Substitutions in a minibinder against Acinetobacter LprI

The target was the lysozyme inhibitor LprI N-terminal domain-containing protein from Acinetobacter.

Target sequence: MIYRFTLTLCSIVLSSGLSTQSFAEPSTQKLTQEQYDQCIQTYTDQVNETKHILDEAHSTITAIEQHQAFCSRLDAYQAIARISIENLELNTANMMLMIANNFLDRQKQSIEQSGMTLERFCSIKK

Starting binder sequence: MKKKKTKEELEKEIDELLKELKEIIKENGDDPKKRKIIEKNYKEVKEFLKENPKQLKMIIFILKELIEMFRP

Predicted structure:
Amino acid sequence: MIYRFTLTLCSIVLSSGLSTQSFAEPSTQKLTQEQYDQCIQTYTDQVNETKHILDEAHSTITAIEQHQAFCSRLDAYQAIARISIENLELNTANMMLMIANNFLDRQKQSIEQSGMTLERFCSIKK
Amino acid sequence: MKKKKTKEELEKEIDELLKELKEIIKENGDDPKKRKIIEKNYKEVKEFLKENPKQLKMIIFILKELIEMFRP
Repeated sequence: MIYRFTLTLCSIVLSSGLSTQSFAEPSTQKLTQEQYDQCIQTYTDQVNETKHILDEAHSTITAIEQHQAFCSRLDAYQAIARISIENLELNTANMMLMIANNFLDRQKQSIEQSGMTLERFCSIKK
Repeated sequence: MKKKKTKEELEKEIDELLKELKEIIKENGDDPKKRKIIEKNYKEVKEFLKENPKQLKMIIFILKELIEMFRP
């Protein structure tokens, strides 16, 4: 893998052990305000880390690097949406869900105009 | 490259972004549904900043996203 992955509380909560019942394992999907804020910070940092690849004009950044950065950004917004919808009573959760869904909807529209889906686009390079 | 921003610079950026969002509220005066949504988010961000003064970078992220979302 190209990136060093930091396994955080947020990633473990979202990806592990959900093969049969995804109705939120009792204590792993409901977060305290402090835990939620940490997860949101982690994912917004992930978005910000993609900016120097995607938002800046560079002659040396490869298409592979751009694709990986875009999918990393997409993953971050998807994670923000997921932890927010599971914790809607927490402060900022509704606002973060709206922000994440707006981003995801815009990217979905852009990709679908080319006959592709977001899921397929980010799965191709595996 | 660019130096890491100080707390004072981040707070100034937040103030500027809040002003910009407030101007967007005024620009959407003809759409009371949209204006109400923006006003709610504006108040929520200000309350979050008051309660969490150390999370300046997250607040900047949120404000930039809201401005992009609602700018005509």

Every structure and binding outcome here was computed, and none was measured in an experiment.

1. E44V/F61I came out far behind the starting design, the initial baseline, in the prediction. The binder's Phe61, on helix 3, had rested against target Thr44, Val47 and Tyr77, while its Glu44, on helix 2, lay against target Met95. The mutant could not be placed reliably on the target. Two β-branched residues may have suited these helices poorly, but neither could be blamed individually.

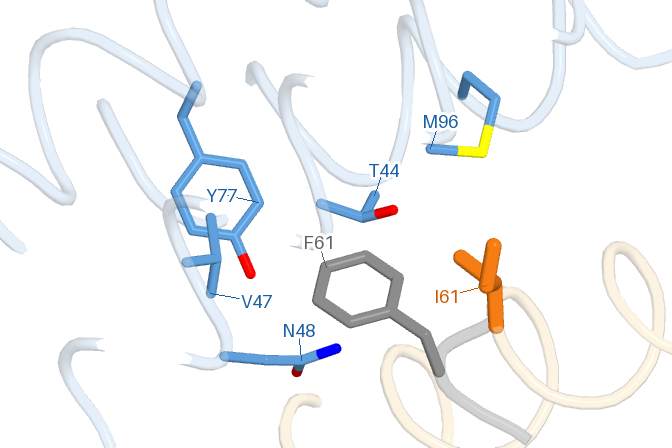
F61I beside target Thr44, Val47, Asn48, Tyr77 and Met96, with the old side chain gray, the new one orange and target residues blue. The close-ups each come from a single predicted structure, whose polar contacts are dashed; the text goes by what most predictions agree on, which may be fewer bonds.

2. E44D/F61Y was predicted to destabilize the complex severely, and left no trustworthy binding mode to inspect. Aspartate kept the charge at binder position 44 but shortened the chain that had reached target Met95. Tyrosine kept the ring at 61 but added a hydroxyl, which may have been hard to accommodate near target Val47 and Tyr77.

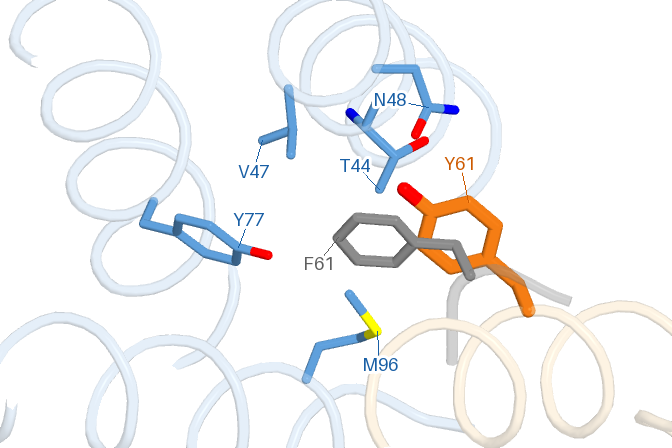
F61Y with target Thr44, Val47, Asn48, Tyr77 and Met96.

3. E51N/F61H scored far below the baseline, again without a dependable placement. The binder's Glu51, on helix 2, had only grazed target Asn91, so suspicion fell on the exchange of Phe61 for a smaller, more polar ring. Three mutants lacking Phe61 had now behaved alike, suggesting that this patch favored a large nonpolar ring, although each carried a second substitution.

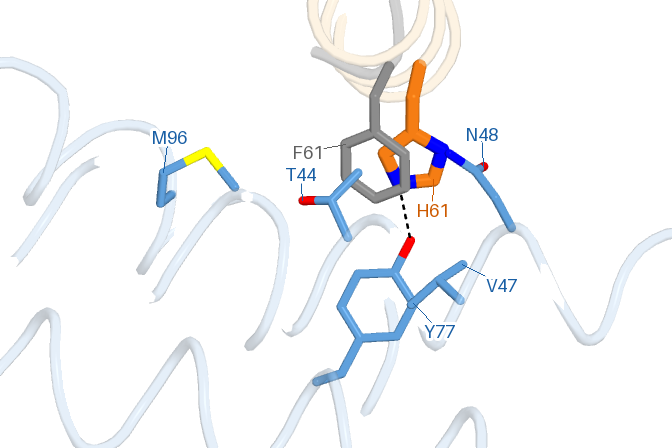
F61H among target Thr44, Val47, Asn48, Tyr77 and Met96.

4. I37R/E44Q was expected to reduce affinity. On binder helix 2, Ile37 had brushed target Met98, whereas arginine found no lasting partner on the target. Gln44 leaned on target Met95 as the glutamate had. Putting a charge in place of a hydrophobic side chain may have been the cost, but the contacts changed too little to settle it.

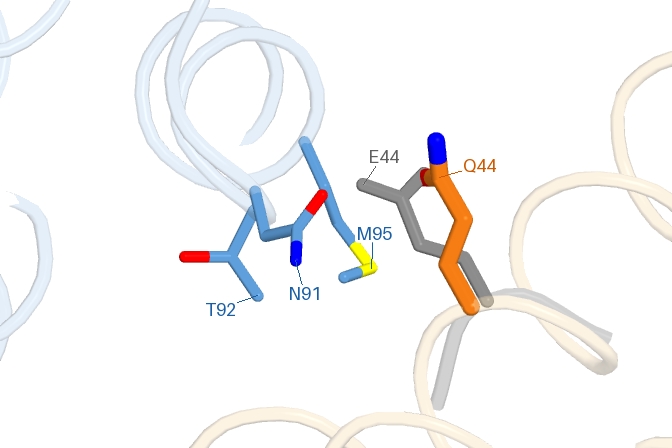
E44Q near target Asn91, Thr92 and Met95.

5. I62L/L66M came out behind in the prediction. On binder helix 3, Leu62 preserved the isoleucine's contacts with target Met95 and Met96. Leu66 had bridged target Met95 and Ile99, but its replacement reached only Met95, and the binder's Val45 also lost its hold on that residue. The binder's Met58 picked up target Met96, apparently too little to offset the looser packing elsewhere.

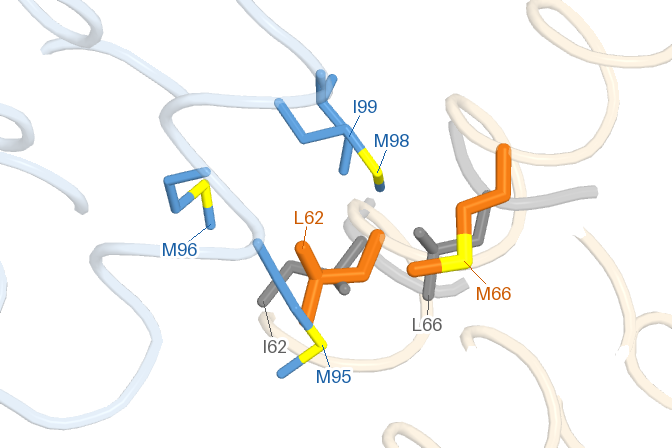
I62L/L66M with target Met95, Met96, Met98 and Ile99.

6. M58I was predicted to stabilize the complex, and this mutant became the baseline. Ile58, on binder helix 3, sat against target Ile40 and Gln41 just as the methionine had, and a turn further along, the binder's Ile62 gained contact with target Ile99. The benefit belonged to this substitution alone. Plausibly, the more compact, less flexible side chain filled the same site while letting the helix settle more snugly.

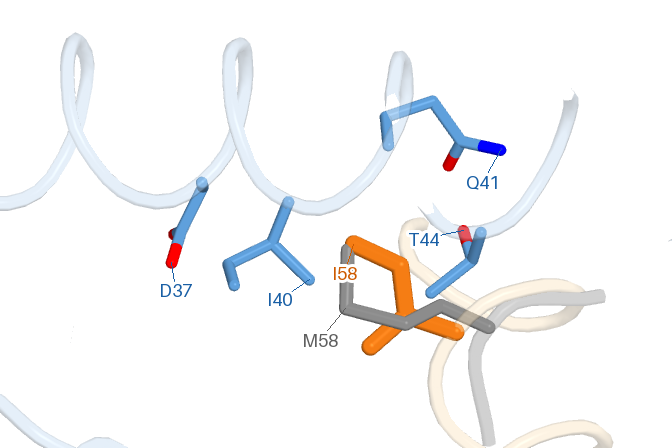
M58I beside target Asp37, Ile40, Gln41 and Thr44.

7. E51L/I62V scored far below the new baseline. The binder's Glu51 had been hydrogen bonded to target Asn91 in that baseline, and leucine, whose side chain cannot make such a bond, merely skimmed it. The binder's Ile62 had touched target Thr92, Met95, Met96 and Ile99, while valine, one carbon smaller, kept only Met95 and Ile99. Either the missing bond or the underfilled hydrophobic site could have contributed.

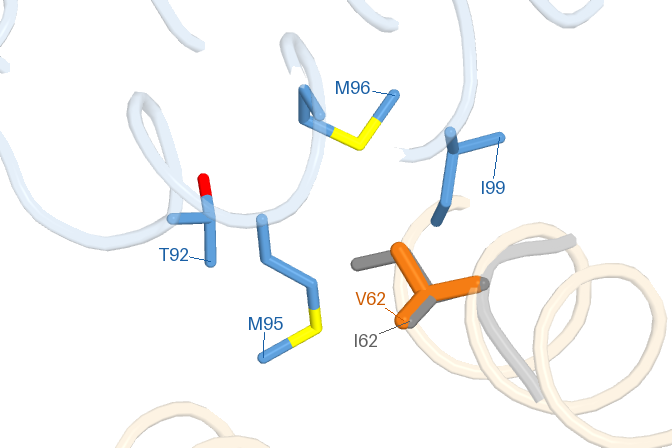
I62V with target Thr92, Met95, Met96 and Ile99.

8. E44P/K57L was predicted to be very harmful. Pro44 gave up the binder glutamate's contact with target Met95, and proline, lacking a backbone amide hydrogen, probably disturbed helix 2. On helix 3, Leu57 pressed against target Gln41, which the lysine had scarcely reached. However, the binder's Ile58 lost that same glutamine, and its Glu65 no longer lay against target Tyr77.

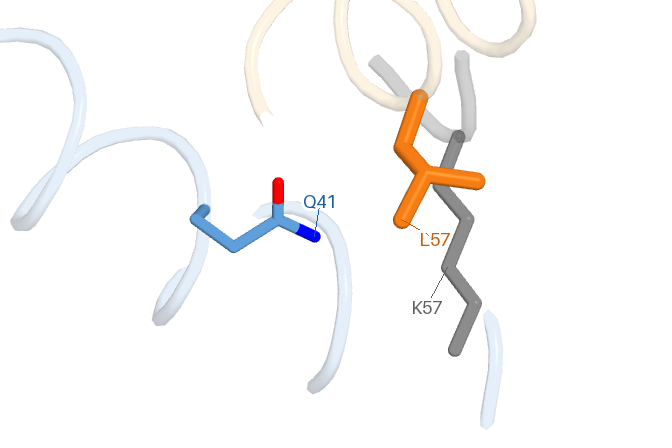
K57L next to target Gln41.

9. M1S/Q55K was expected to enhance affinity, and both substitutions were carried forward. Neither residue at the binder's N-terminus engaged the target. Gln55, in a binder loop, had made only glancing contact with target Asp37 and Gln41, whereas Lys55 lay along Asp37 and formed a salt bridge with it. The binder's Phe70 also regained the contact with target Met98 seen in the starting design. The new charge pair was the likelier source of the gain, though it was not tested alone.

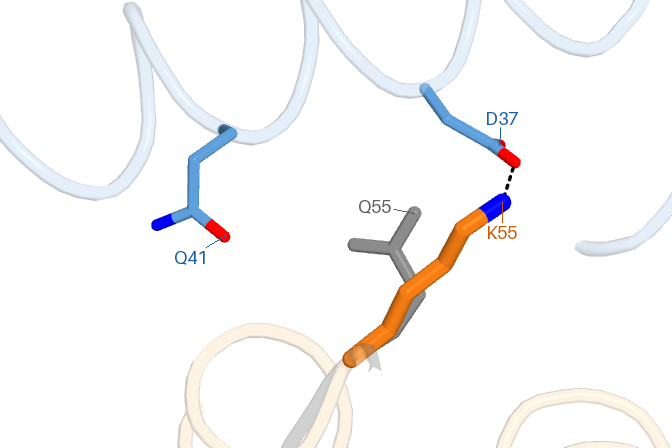
Q55K with target Asp37 and Gln41.

10. E65D/E68Y fell far behind the baseline in the prediction. On binder helix 3, Asp65 kept the hydrogen bond to target Tyr77 and the contact with Ile99, but the shorter chain no longer nestled against the tyrosine. Glu68 had formed a salt bridge with target Arg106, which neutral Tyr68 only brushed. Elsewhere, binder Asn41, Lys55 and Met69 lost their packing against target Met95, Asp37 and Met98, respectively. A new hydrogen bond from binder Asn52 to target Asn91 evidently did not compensate.

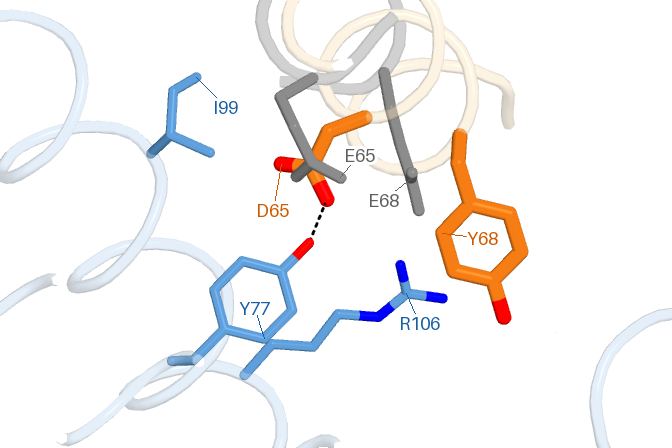
E65D/E68Y alongside target Tyr77, Ile99 and Arg106.

11. F70V was predicted to destabilize the complex greatly. Phe70, near the end of binder helix 3, had rested on target Met98. Valine made no persistent contact with the target, and the binder's Leu66 also came away from target Ile99. Aromatic rings pair well with methionine, and a small hydrophobic side chain apparently lacked the reach to stand in.

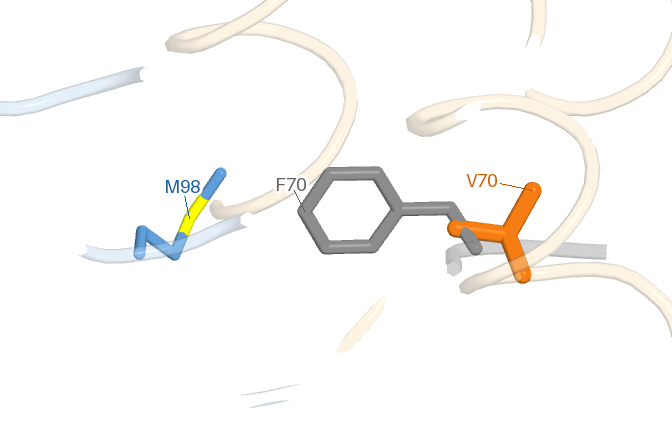
F70V near target Met98.

12. E65K/F70H scored below the baseline. The binder's Lys65 still touched target Ile99 but lost both the hydrogen bond and the packing with Tyr77. His70 did not maintain the binder's contact with target Met98, which suggested that a smaller, polar ring was also an inadequate replacement for phenylalanine. Each substitution removed an interaction, so their shares of the loss could not be separated.

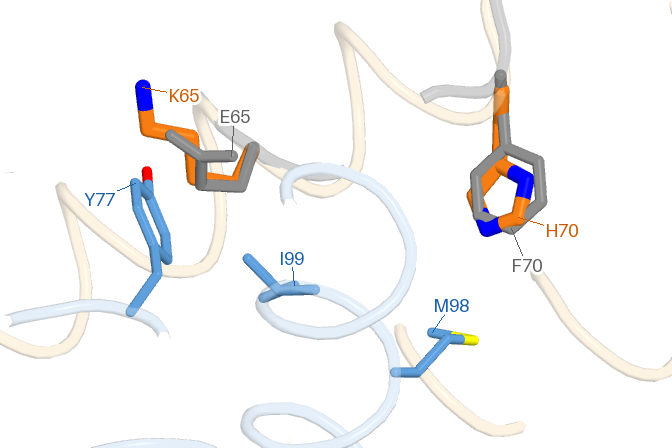
E65K/F70H with target Tyr77, Met98 and Ile99.

13. E65F was expected to reduce affinity sharply. The new ring spread across target Tyr77, Ile99, Asn102 and Phe103, but could not reproduce the glutamate's hydrogen bond to Tyr77. Further along the helix, binder Met69 lost target Ile99, and binder Phe70 lost target Met98. The broader footprint seemed to come at the price of a polar anchor and the fit of neighboring side chains.

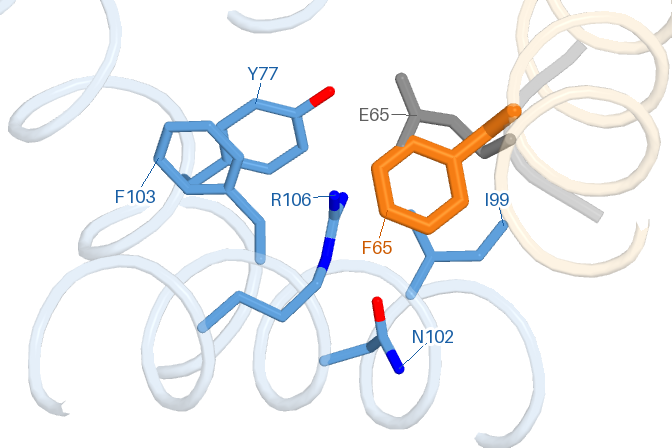
E65F among target Tyr77, Ile99, Asn102, Phe103 and Arg106.

14. L49H/I62L came out ahead in the prediction and became the baseline. Position 49, on binder helix 2, had no sustained contact with the target before or after, and Leu62 met target Thr92, Met95 and Met96 as the isoleucine had. The contacts therefore did not explain the gain. I62L had also appeared in mutant 5, so the loss there may have reflected L66M or the different background.

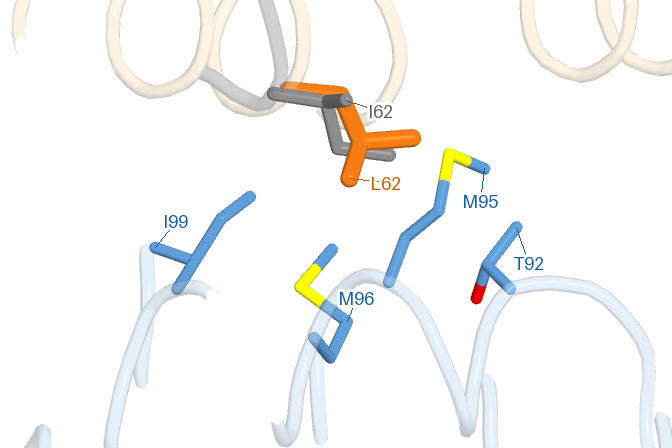
I62L beside target Thr92, Met95, Met96 and Ile99.

15. F48M/F61T scored far below that baseline. On binder helix 2, Phe48 had covered target Asn91 and Thr92, and methionine shifted to Thr92 and Met95. The binder's Phe61 had spanned target Thr44, Val47, Tyr77 and Met96, of which threonine retained only Thr44. A salt bridge between binder Lys57 and target Asp45 also disappeared. Vacating the ring's site was probably the main cost, consistent with the earlier replacements of Phe61.

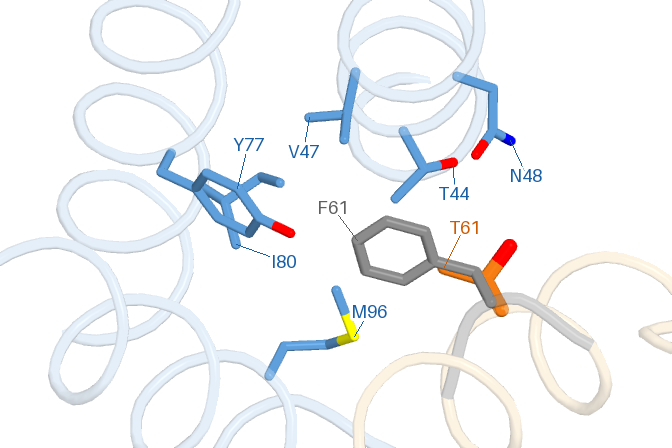
F61T with target Thr44, Val47, Asn48, Tyr77, Ile80 and Met96.

16. M69I was predicted to be harmless but offered no advantage, so the baseline stood. Met69, on binder helix 3, had contacted target Met98, Ile99 and Asn102, and isoleucine kept the latter two. Reaching target Met98 from this position thus appeared dispensable, at least with another hydrophobic side chain of similar size.

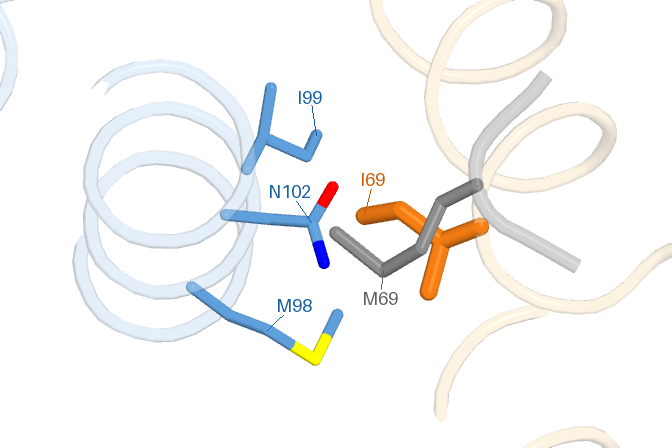
M69I near target Met98, Ile99 and Asn102.

17. K22E/I24V scored about level with the baseline and was not kept. Both positions lay on binder helix 1, and neither engaged the target in either form. A charge reversal and a small loss of hydrophobic bulk were presumably tolerated because they fell outside the interface.

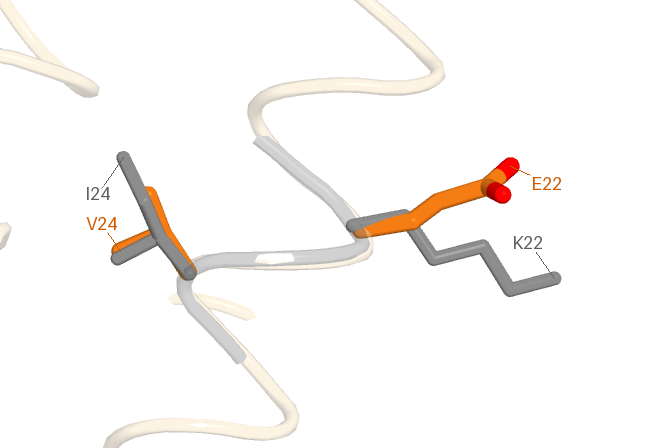
K22E/I24V, with no target residue close enough to be drawn.

18. E44Q/M69I was expected to leave affinity essentially unchanged, and the baseline was retained. The binder's Gln44 stayed against target Met95 and added a hydrogen bond to Asn94. Ile69 again held target Ile99 and Asn102 without Met98, and binder Lys57 lost its salt bridge to target Asp45. Since M69I alone had been neutral, E44Q seemed roughly neutral too, which pointed tentatively to I37R as the liability in mutant 4.

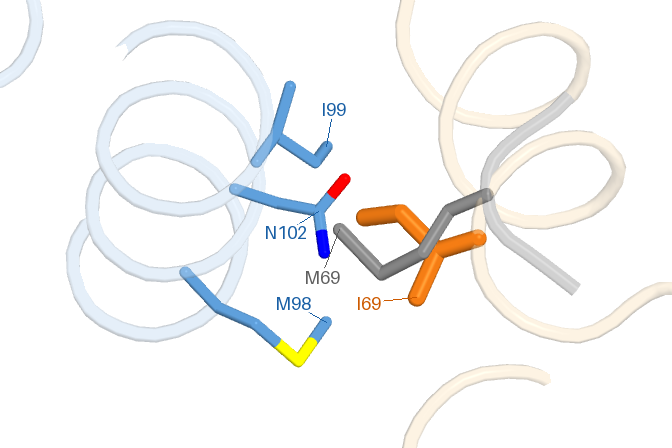
M69I with target Met98, Ile99 and Asn102.

19. F48N was predicted to be harmful and was not carried forward. The binder's phenylalanine had lain across target loop residues Asn91 and Thr92, which the small, polar asparagine hardly reached. On binder helix 3, Lys57 lost its salt bridge to target Asp45, Phe61 lost target Met96 and Met69 lost target Ile99, although Leu62 gained that isoleucine. The ring at 48 may therefore have helped seat the binder as a whole.

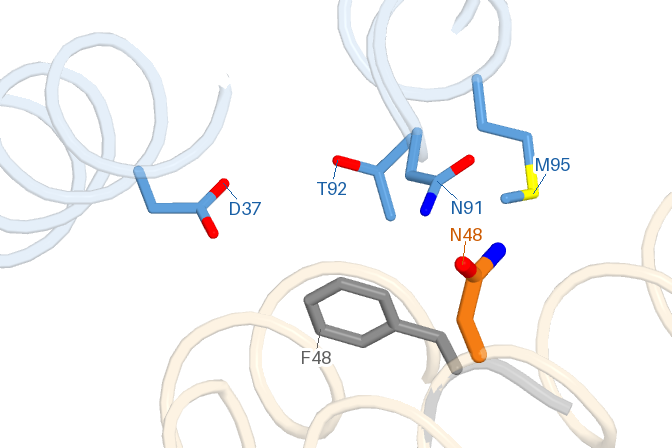
F48N with target Asp37, Asn91, Thr92 and Met95.

The best design was mutant 14, which carried M1S/L49H/Q55K/M58I/I62L relative to the start and came out far ahead of it, with a confidently predicted interface.

Final binder sequence: SKKKKTKEELEKEIDELLKELKEIIKENGDDPKKRKIIEKNYKEVKEFHKENPKKLKIIIFLLKELIEMFRP

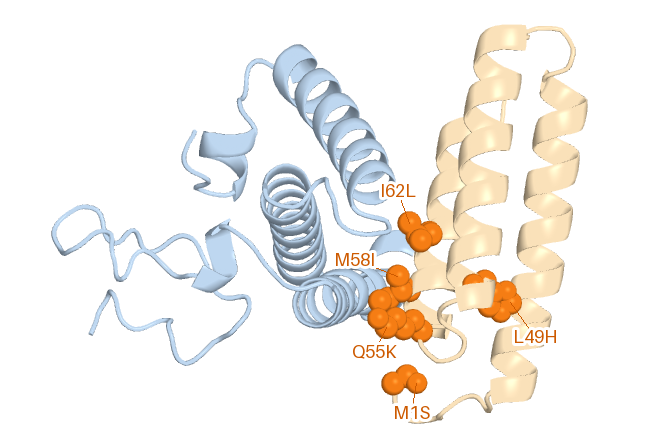
The whole final complex, with the target pale blue, the binder pale orange and side chains that differ from the start as orange spheres.

The predictions favored a hydrophobic face on binder helix 3, with side chains closely matched to their sites. That meant a compact isoleucine at 58 against target Ile40 and Gln41, phenylalanine at 61 against target Thr44, Val47, Tyr77 and Met96, and leucine or isoleucine at 62 over target Met95 and Met96. Leucine at 66 and either methionine or isoleucine at 69 covered target Ile99. Phenylalanine was also preferred at 70, although its contact with target Met98 came and went and was absent from the final model. From binder helix 2, Phe48 covered the target loop at Asn91 and Thr92, while Asn41, Glu44 and Val45 gathered around target Met95.

Around that core, the predictions favored complementary polar groups: binder Glu65 hydrogen bonded to target Tyr77, Lys55 paired with target Glu34 and Asp37, and Lys57 with target Asp45, though this last bridge could be lost without evident cost. They disfavored replacing the binder's Glu65 or its phenylalanines at 48, 61 and 70. Mutants that shrank position 62, put proline in helix 2 or removed the charge at 68 also fared poorly, but those lessons, like the one for Phe61, rested on paired substitutions.